Interviewer: The target is a bacterial FMN-binding domain-containing protein: MALLDSRRGFFWVAVILLTATQSLYGQTLSIDEGIELAFPGSEFERKTVFLNDSQKEEARILAGENIPVDNNVVRPYMVSRDGEQIGVAYFDAHRVRTLQEVVMVAIDSQDRVIRVETMRFQEPPNYRAPGRWMDQFINRALDRDLSQKGDIATITGATLTARAVTAAVRRVMALHLVIDPF

The starting design is a 74-residue minibinder: MSDEELFRRFIERLRELKRKGASERDWYEVFDEMLDEATAEIREKFADFLERLKKELGPEGAEAVDNAKVYFLL

A model of the two together, with the target as the first chain:
């Protein structure tokens, strides 16, 4: 009786954790959850790539004006399905106004964006980028039009968030091209 | 491995890195190993502990903590 109750108690702790992760979709997503959104039914392996100064400078040039690239390390999450490499996910942490945001940028094997997803957002919720706004990045390659001066519309009432996410996408895609993980 | 044993092993690895004046790469590799071994259930505890420990690790260790902590929170 007591042993079965202890195992049922452990089961309920696991259920509570699953419920907590679901309630955090509007605040924090796990790495597993983010990658599943972009690459349903896939597997992933994290890699760690150290950048030298030449690689950082190349990434800054590709990312463009006023987009900092100070990364010493990049962690591509290499994604496969049925043994085939199908893409890669990156996680970019940055400040919006005064607090942190983390976005996932998922990229396919043709260097095009599959998905941009907010993983963590510490500013008030009304500054969070809507999913429909994030859809502007889908199927885009890194070029001059992948910018607010080009095709990316701002967010009324959340211009700092729009700027931060657009910069993050450009930074990630620049780093992706420089490290060329495939 | 229990959570307590994992924390103890991690602390010993960090102390060794500080003691030997480890390279930036060594710091990132230890944190990558901890990311691989930590379950989602204990990552938040690691992040809190790492923030408190950061002051004791020197500048390279502190930078590595800041870099890795984001992944512990996801």
């Amino acid at each position: 009786m007591a042993l079965l109750d202890s195992r049922r108690g452990f089961f309920w702790v696991a259920v509570i954790l699953l419920t907590a992760t679901q309630s955090l979709y509007g605040q924090t997503l796990s790495i597993d959850e983010g990658i599943e959104l972009a690459f349903p039914g896939s597997e992933f392996e994290r890699k760690t790539v150290f950048l030298n100064d030449s690689q950082k400078e190349e990434a800054r040039i590709l990312a463009g004006e006023n987009i900092p690239v100070d990364n010493n390390v990049v962690r591509p999450y290499m994604v496969s399905r049925d043994g085939e490499q199908i893409g890669v996910a990156y996680f970019d942490a940055h400040r919006v106004r005064t607090l942190q945001e983390v976005v996932m940028v998922a990229i396919d094997s043709q260097d095009r964006v599959i998905r941009v997803e907010t993983m963590r957002f510490q500013e008030p919720p009304n500054y969070r980028a809507p999913g429909r706004w994030m859809d502007q990045f889908i199927n885009r390659a890194l070029d001059r039009d992948l910018s607010q001066k080009g095709d990316i519309a701002t967010i009324t009432g959340a211009t700092l968030t729009a700027r931060a996410v657009t910069a993050a996408v450009r930074r990630v895609m620049a780093l992706h091209l420089v490290i060329d993980p495939f | 491995m229990s959570d307590e044993e994992l924390f103890r092993r991690f602390i010993e690895r960090l102390r060794e890195l500080k003691r030997k004046g480890a390279s930036e790469r060594d710091w990132y590799e230890v944190f990558d190993e901890m990311l691989d071994e930590a379950t989602a259930e204990i990552r938040e505890k690691f992040a809190d502990f790492l923030e408190r420990l950061k002051k004791e690790l020197g500048p390279e260790g502190a930078e590595a903590v800041d870099n890795a902590k984001v992944y512990f929170l996801l």

Where do they meet?

Designer: The binder's second and fourth helices lie against the target's strands and loops. That surface offers charged Arg46 and Arg75, polar Asn72, and nonpolar Ile31, Phe50, Phe91 and Val102. All structures and outcomes here are computed predictions, not measurements. Each mutant is compared with the template, the best binder so far.

Interviewer: In the binder's fourth helix, Leu73 grazes target Thr28 and Arg120. Is L73I a predicted upgrade or downgrade?

Designer: Neither; a sideways move. Isoleucine rests against Arg120, and this edge position seems to accept either shape. The template stays.

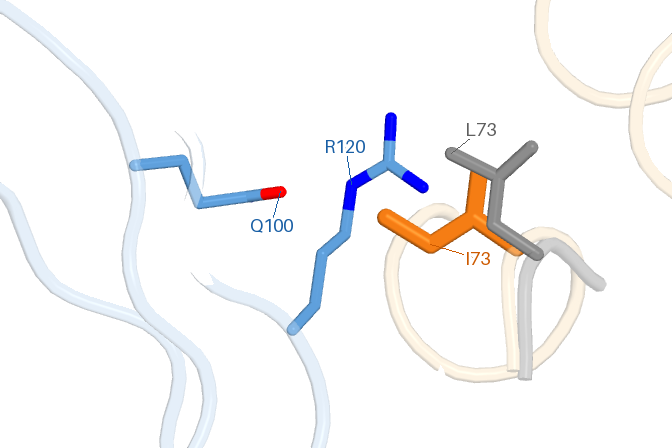
L73I beside target Gln100 and Arg120, with the old side chain gray, the new one orange and target residues blue. These views use one predicted model apiece and draw its polar contacts as dashes; the text goes by what most predictions agree on, which may be fewer bonds.

Interviewer: In the second helix, Glu24 hydrogen-bonds to target Asn72, and Tyr28 lies against target Phe50 and Val73. Is predicted binding preserved with E24D and Y28R together?

Designer: No, it's greatly reduced, and no reliable binding arrangement emerges. Charged arginine may suit that nonpolar patch poorly, and aspartate has less reach, but this mutant can't separate the two.

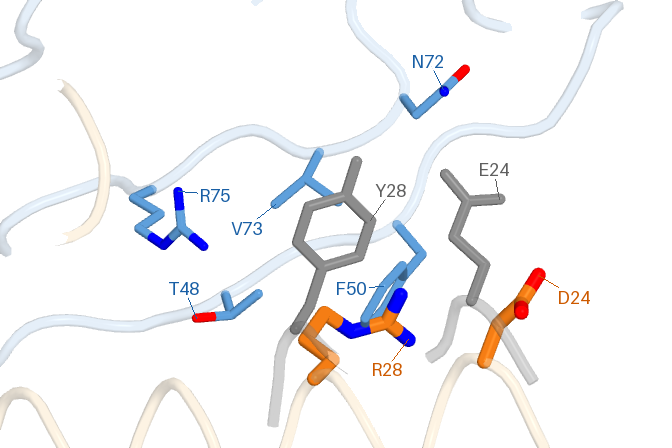
Y28R and E24D laid onto the template's pose near target Phe50, Asn72 and Val73.

Interviewer: Binder Asp36 forms a salt bridge with target Arg46. Any expected penalty from D36P?

Designer: Yes, a penalty. Proline only brushes Arg46, and binder Leu35 loses its contact there too. Removing the charge while straining the helix probably explains it.

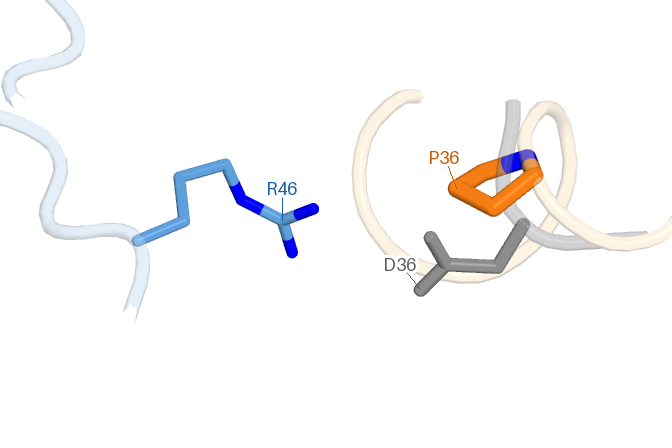
D36P near target Arg46, with the old binder laid onto the new pose.

Interviewer: Binder Asp32 pairs with target Arg46 and Arg75 and hydrogen-bonds to target Thr48. How would you categorise D32Y's predicted effect on affinity?

Designer: Strongly affinity-reducing. Tyrosine leans on target Thr48, Val73 and Arg75, but both salt bridges go and the binder shifts. A small acid apparently fits between those arginines far better than a neutral ring.

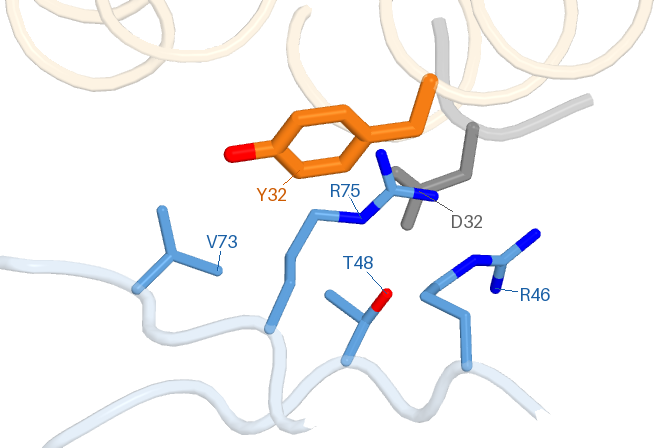
D32Y with target Arg46, Thr48, Val73 and Arg75.

Interviewer: Leu74, the binder's last residue, nestles against target Ile31, Phe91 and Val102. Is L74F predicted to be better, worse or a tie?

Designer: Much worse. Phenylalanine keeps those partners and also reaches target Thr28, Ser30 and Met119, while binder Glu24 loses its hydrogen bond to Asn72. The ring may be too bulky to seat well; touching more needn't mean fitting better.

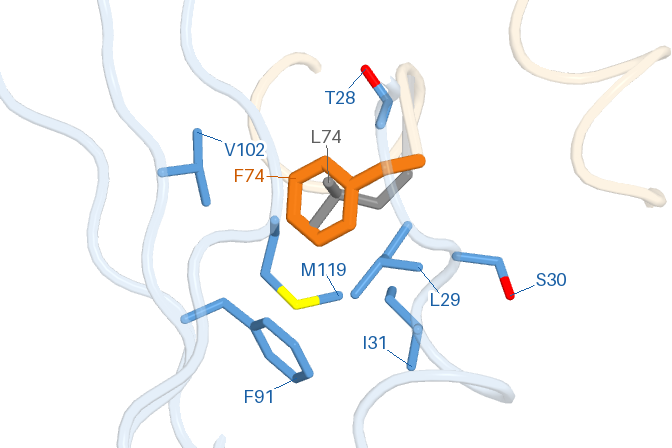
L74F among target residues including Ile31, Phe91, Val102 and Met119.

Interviewer: Binder Glu24 bonds to target Asn72, and binder Arg25 rests on target Phe50. Is E24D with R25H a predicted upgrade or downgrade?

Designer: Neither, so the template stands. Histidine still covers Phe50, while aspartate makes no lasting contact. The Glu24 bond looks dispensable, which points to Y28R as the likelier cause of the earlier large loss.

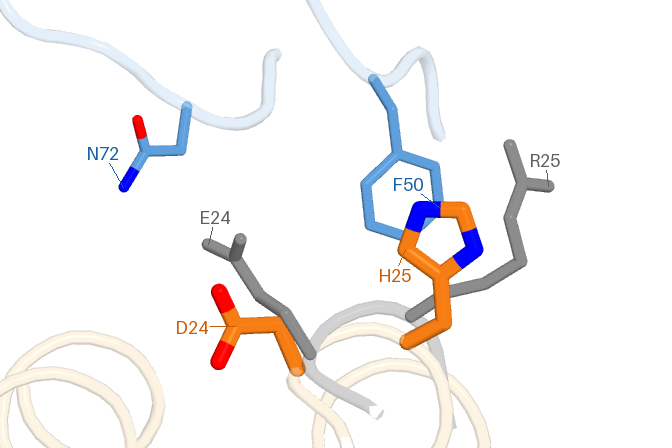
R25H and E24D near target Phe50 and Asn72.

Interviewer: In the fourth helix, Asn67 hydrogen-bonds to target Arg75. Is predicted binding preserved with N67E?

Designer: Preserved and improved, so this becomes the template. Glutamate forms a salt bridge with Arg75 and lies against it and target Val73. Extra reach and a complementary charge plausibly both help.

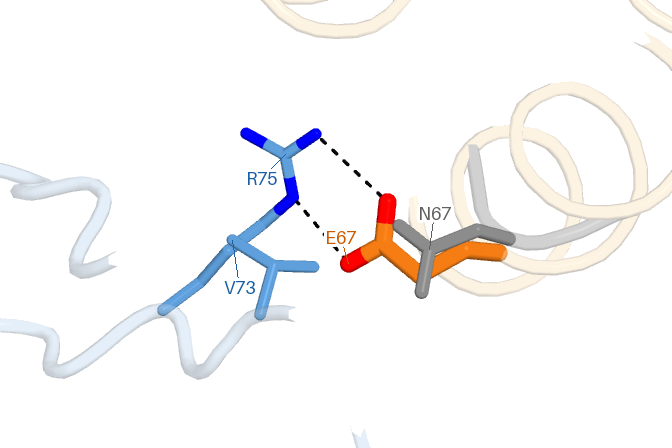
N67E with target Val73 and Arg75.

Interviewer: Binder Tyr71 sits against target Arg75, Tyr77 and Phe91, near Glu67's salt bridge. Any expected penalty from E67I with Y71N?

Designer: Yes, a heavy one, and the prediction can't place the binder with confidence. The pair removes both a charge partner for Arg75 and a broad aromatic surface. Either loss could be responsible.

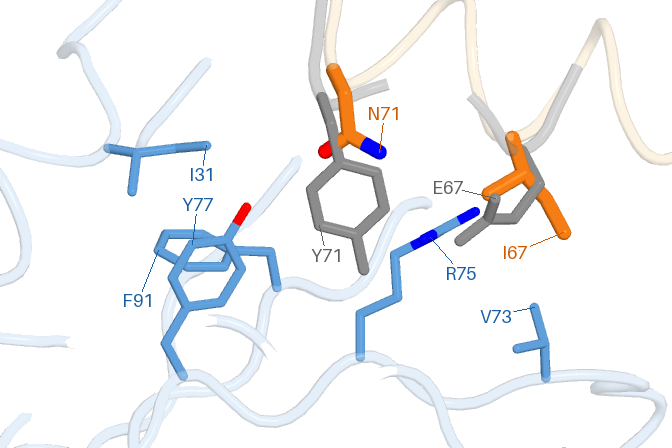
Y71N and E67I laid onto the template's pose near target Val73, Arg75, Tyr77 and Phe91.

Interviewer: Binder Arg25 covers target Phe50, and Asp32 still bridges the target's two arginines. Which affinity category is predicted for R25L with D32H?

Designer: Strongly affinity-reducing, again without a dependable pose. Given the D32Y result, I suspect the missing acid, though R25L isn't tested alone.

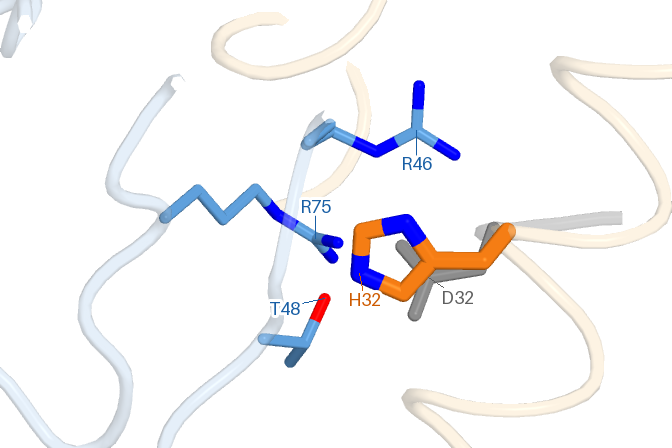
D32H laid onto the template's pose near target Arg46, Thr48 and Arg75.

Interviewer: Ala68, in the binder's fourth helix, has no stable contact with the target. What's the predicted tag for A68S: better, worse or tie?

Designer: Better, and it's carried forward. The serine hydroxyl bonds to target Arg75, while binder Glu67 gives up its salt bridge and hydrogen-bonds to target Asn72. Serine may take over at the arginine, freeing glutamate for the neighbouring loop.

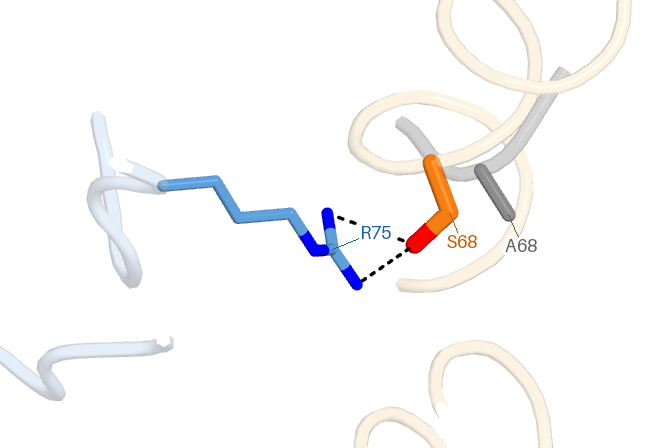
A68S beside target Arg75.

Interviewer: Leu50, in the binder's third helix, makes no regular target contact, while binder Glu63 hydrogen-bonds to target Asn72. Is L50A with E63H a predicted upgrade or downgrade?

Designer: An upgrade, and both enter the template. His63 packs against target Asp70 and bonds to its backbone, and binder Tyr28 gains a bond to Asn72, although Asp32's salt bridge to Arg46 goes. Removing an acid near Asp70 may ease repulsion. Ala50 stays off the target but could alter helix packing, so neither mutation gets sole credit.

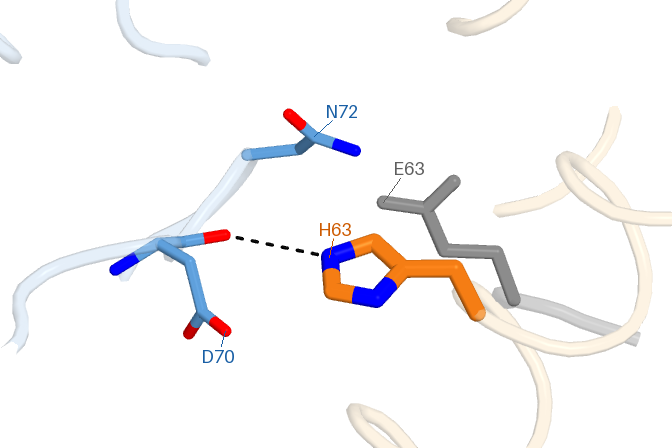
E63H with target Asp70 and Asn72.

Interviewer: Met34, in the second helix, doesn't consistently touch the target. Is predicted binding preserved with M34I?

Designer: No, it's reduced. Isoleucine makes no contact either, but binder Asp32 loses its backbone hydrogen bond with target Arg46. The branched side chain may nudge the helix, though the contacts say little.

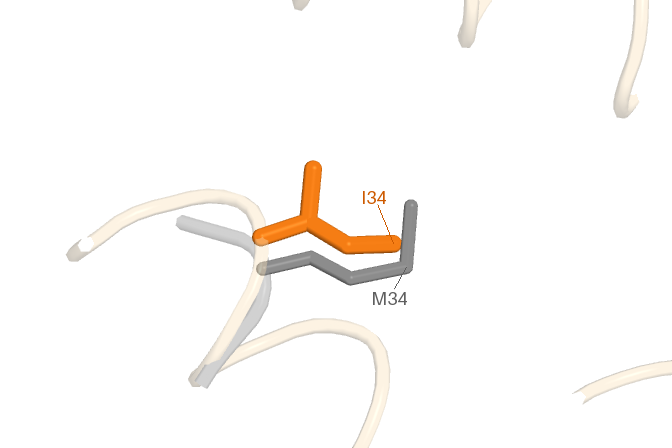
M34I, with no target residue close enough to draw.

Interviewer: Binder Phe46 has no settled target contact, whereas binder Tyr71 meets target Arg75, Tyr77 and Phe91. Any expected penalty from F46L with Y71H?

Designer: Yes, a penalty. Histidine keeps Arg75 and hydrogen-bonds to Tyr77 but no longer reaches Phe91, and Leu46 stays off the target. The smaller ring may cover too little, or F46L may disturb the binder's own packing.

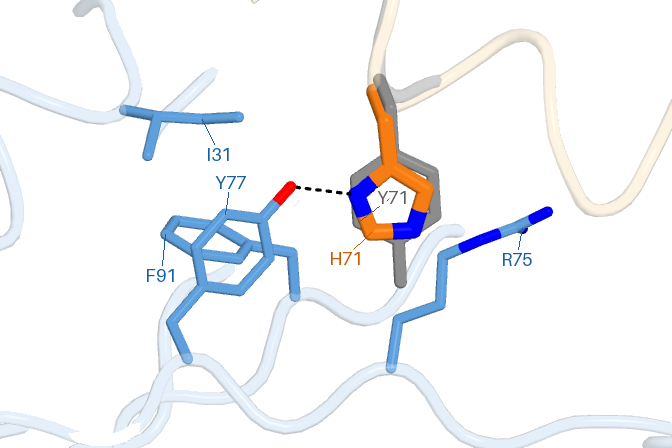
Y71H with target Ile31, Arg75, Tyr77 and Phe91.

Interviewer: Gly21, in a binder loop, has no steady partner on the target, and binder Val70 touches target Ala93 and Val102. How do predictions categorise G21N with V70H?

Designer: Affinity-neutral, so neither is kept. Asn21 stays clear, while His70 retains valine's partners and adds packing and a backbone hydrogen bond with target Phe91. There seems to be room for a ring, though partly burying a polar one may offset the gains.

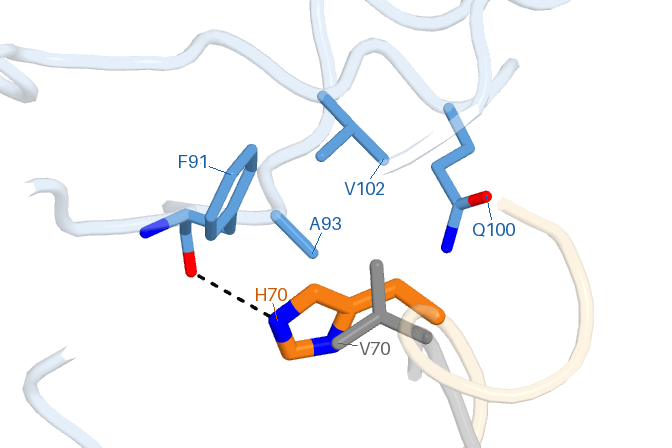
V70H with target Phe91, Ala93, Gln100 and Val102.

Interviewer: Glu60, in the fourth helix, doesn't engage the target. Is E60D predicted as better, worse or a tie?

Designer: A tie. Aspartate keeps the charge and is equally uninvolved, so the template is unchanged.

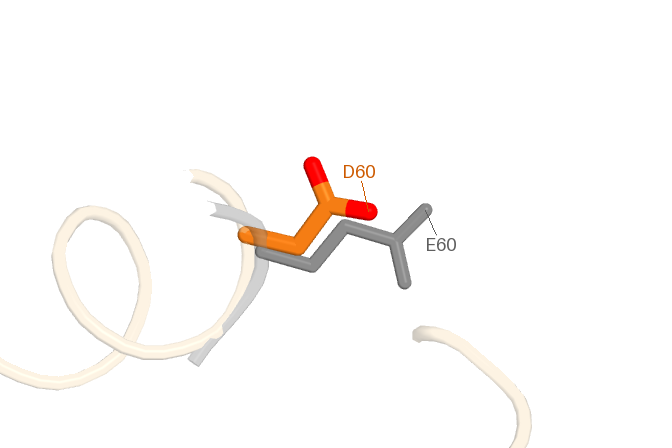
E60D, with no target residue within drawing range.

Interviewer: Asp48, in the binder's third helix, also lacks a lasting target contact. Is D48A a predicted upgrade or downgrade?

Designer: Neither, and it isn't adopted. Alanine stays off the target. Binder Glu24 loses its bond to target Asn72, again suggesting that bond matters little.

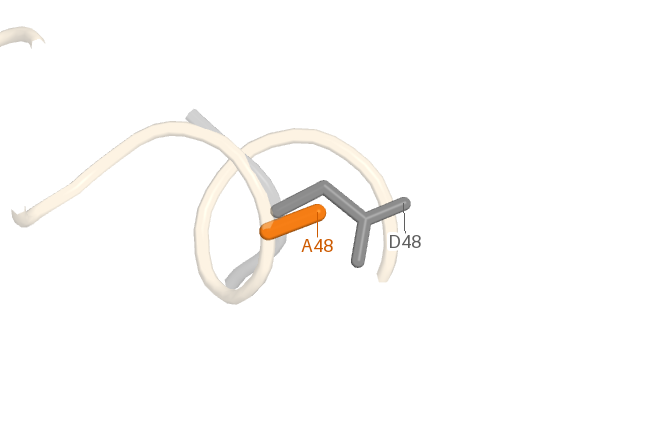
D48A, with no target residue near enough to show.

Interviewer: Which design comes out best overall?

Designer: The one carrying L50A, E63H, N67E and A68S: MSDEELFRRFIERLRELKRKGASERDWYEVFDEMLDEATAEIREKFADFAERLKKELGPEGAHAVDESKVYFLL

It is predicted to bind far better than the starting design, with a confidently modelled interface.

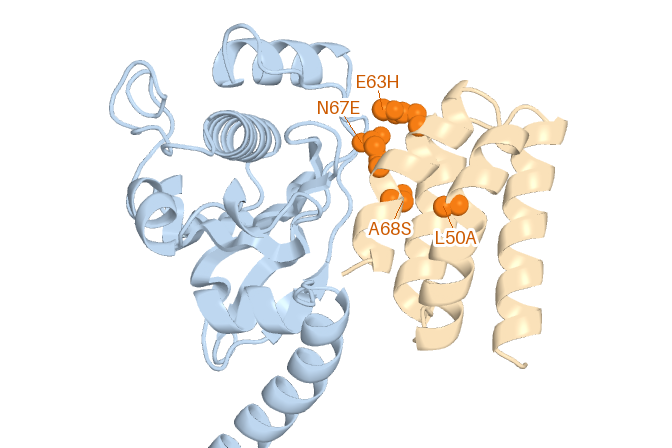
The final complex, with the target pale blue, the binder pale orange and the changed side chains as orange spheres.

Interviewer: So what does this target want from a binder?

Designer: The predictions favor acids at binder positions 32 and 36, facing target Arg75 and Arg46. They favor glutamate at 67 along the target's Asn72 loop, serine at 68 bonding to Arg75, and histidine at 63 by target Asp70, though that is only seen alongside L50A.

For packing, they favor leucine at binder position 74 against target Ile31, Phe91 and Val102. Tyrosines seem best kept at 28, over target Phe50 and Val73, and at 71, across target Arg75, Tyr77 and Phe91, although that evidence comes from paired mutations. Binder positions 24, 25, 70 and 73 allow some variation.

Avoid rings at binder position 32, proline at 36, phenylalanine at 74 and probably arginine at 28. Don't assume residues off the interface are free to change, either: 48 and 60 tolerate their mutations, but isoleucine at 34 weakens predicted binding.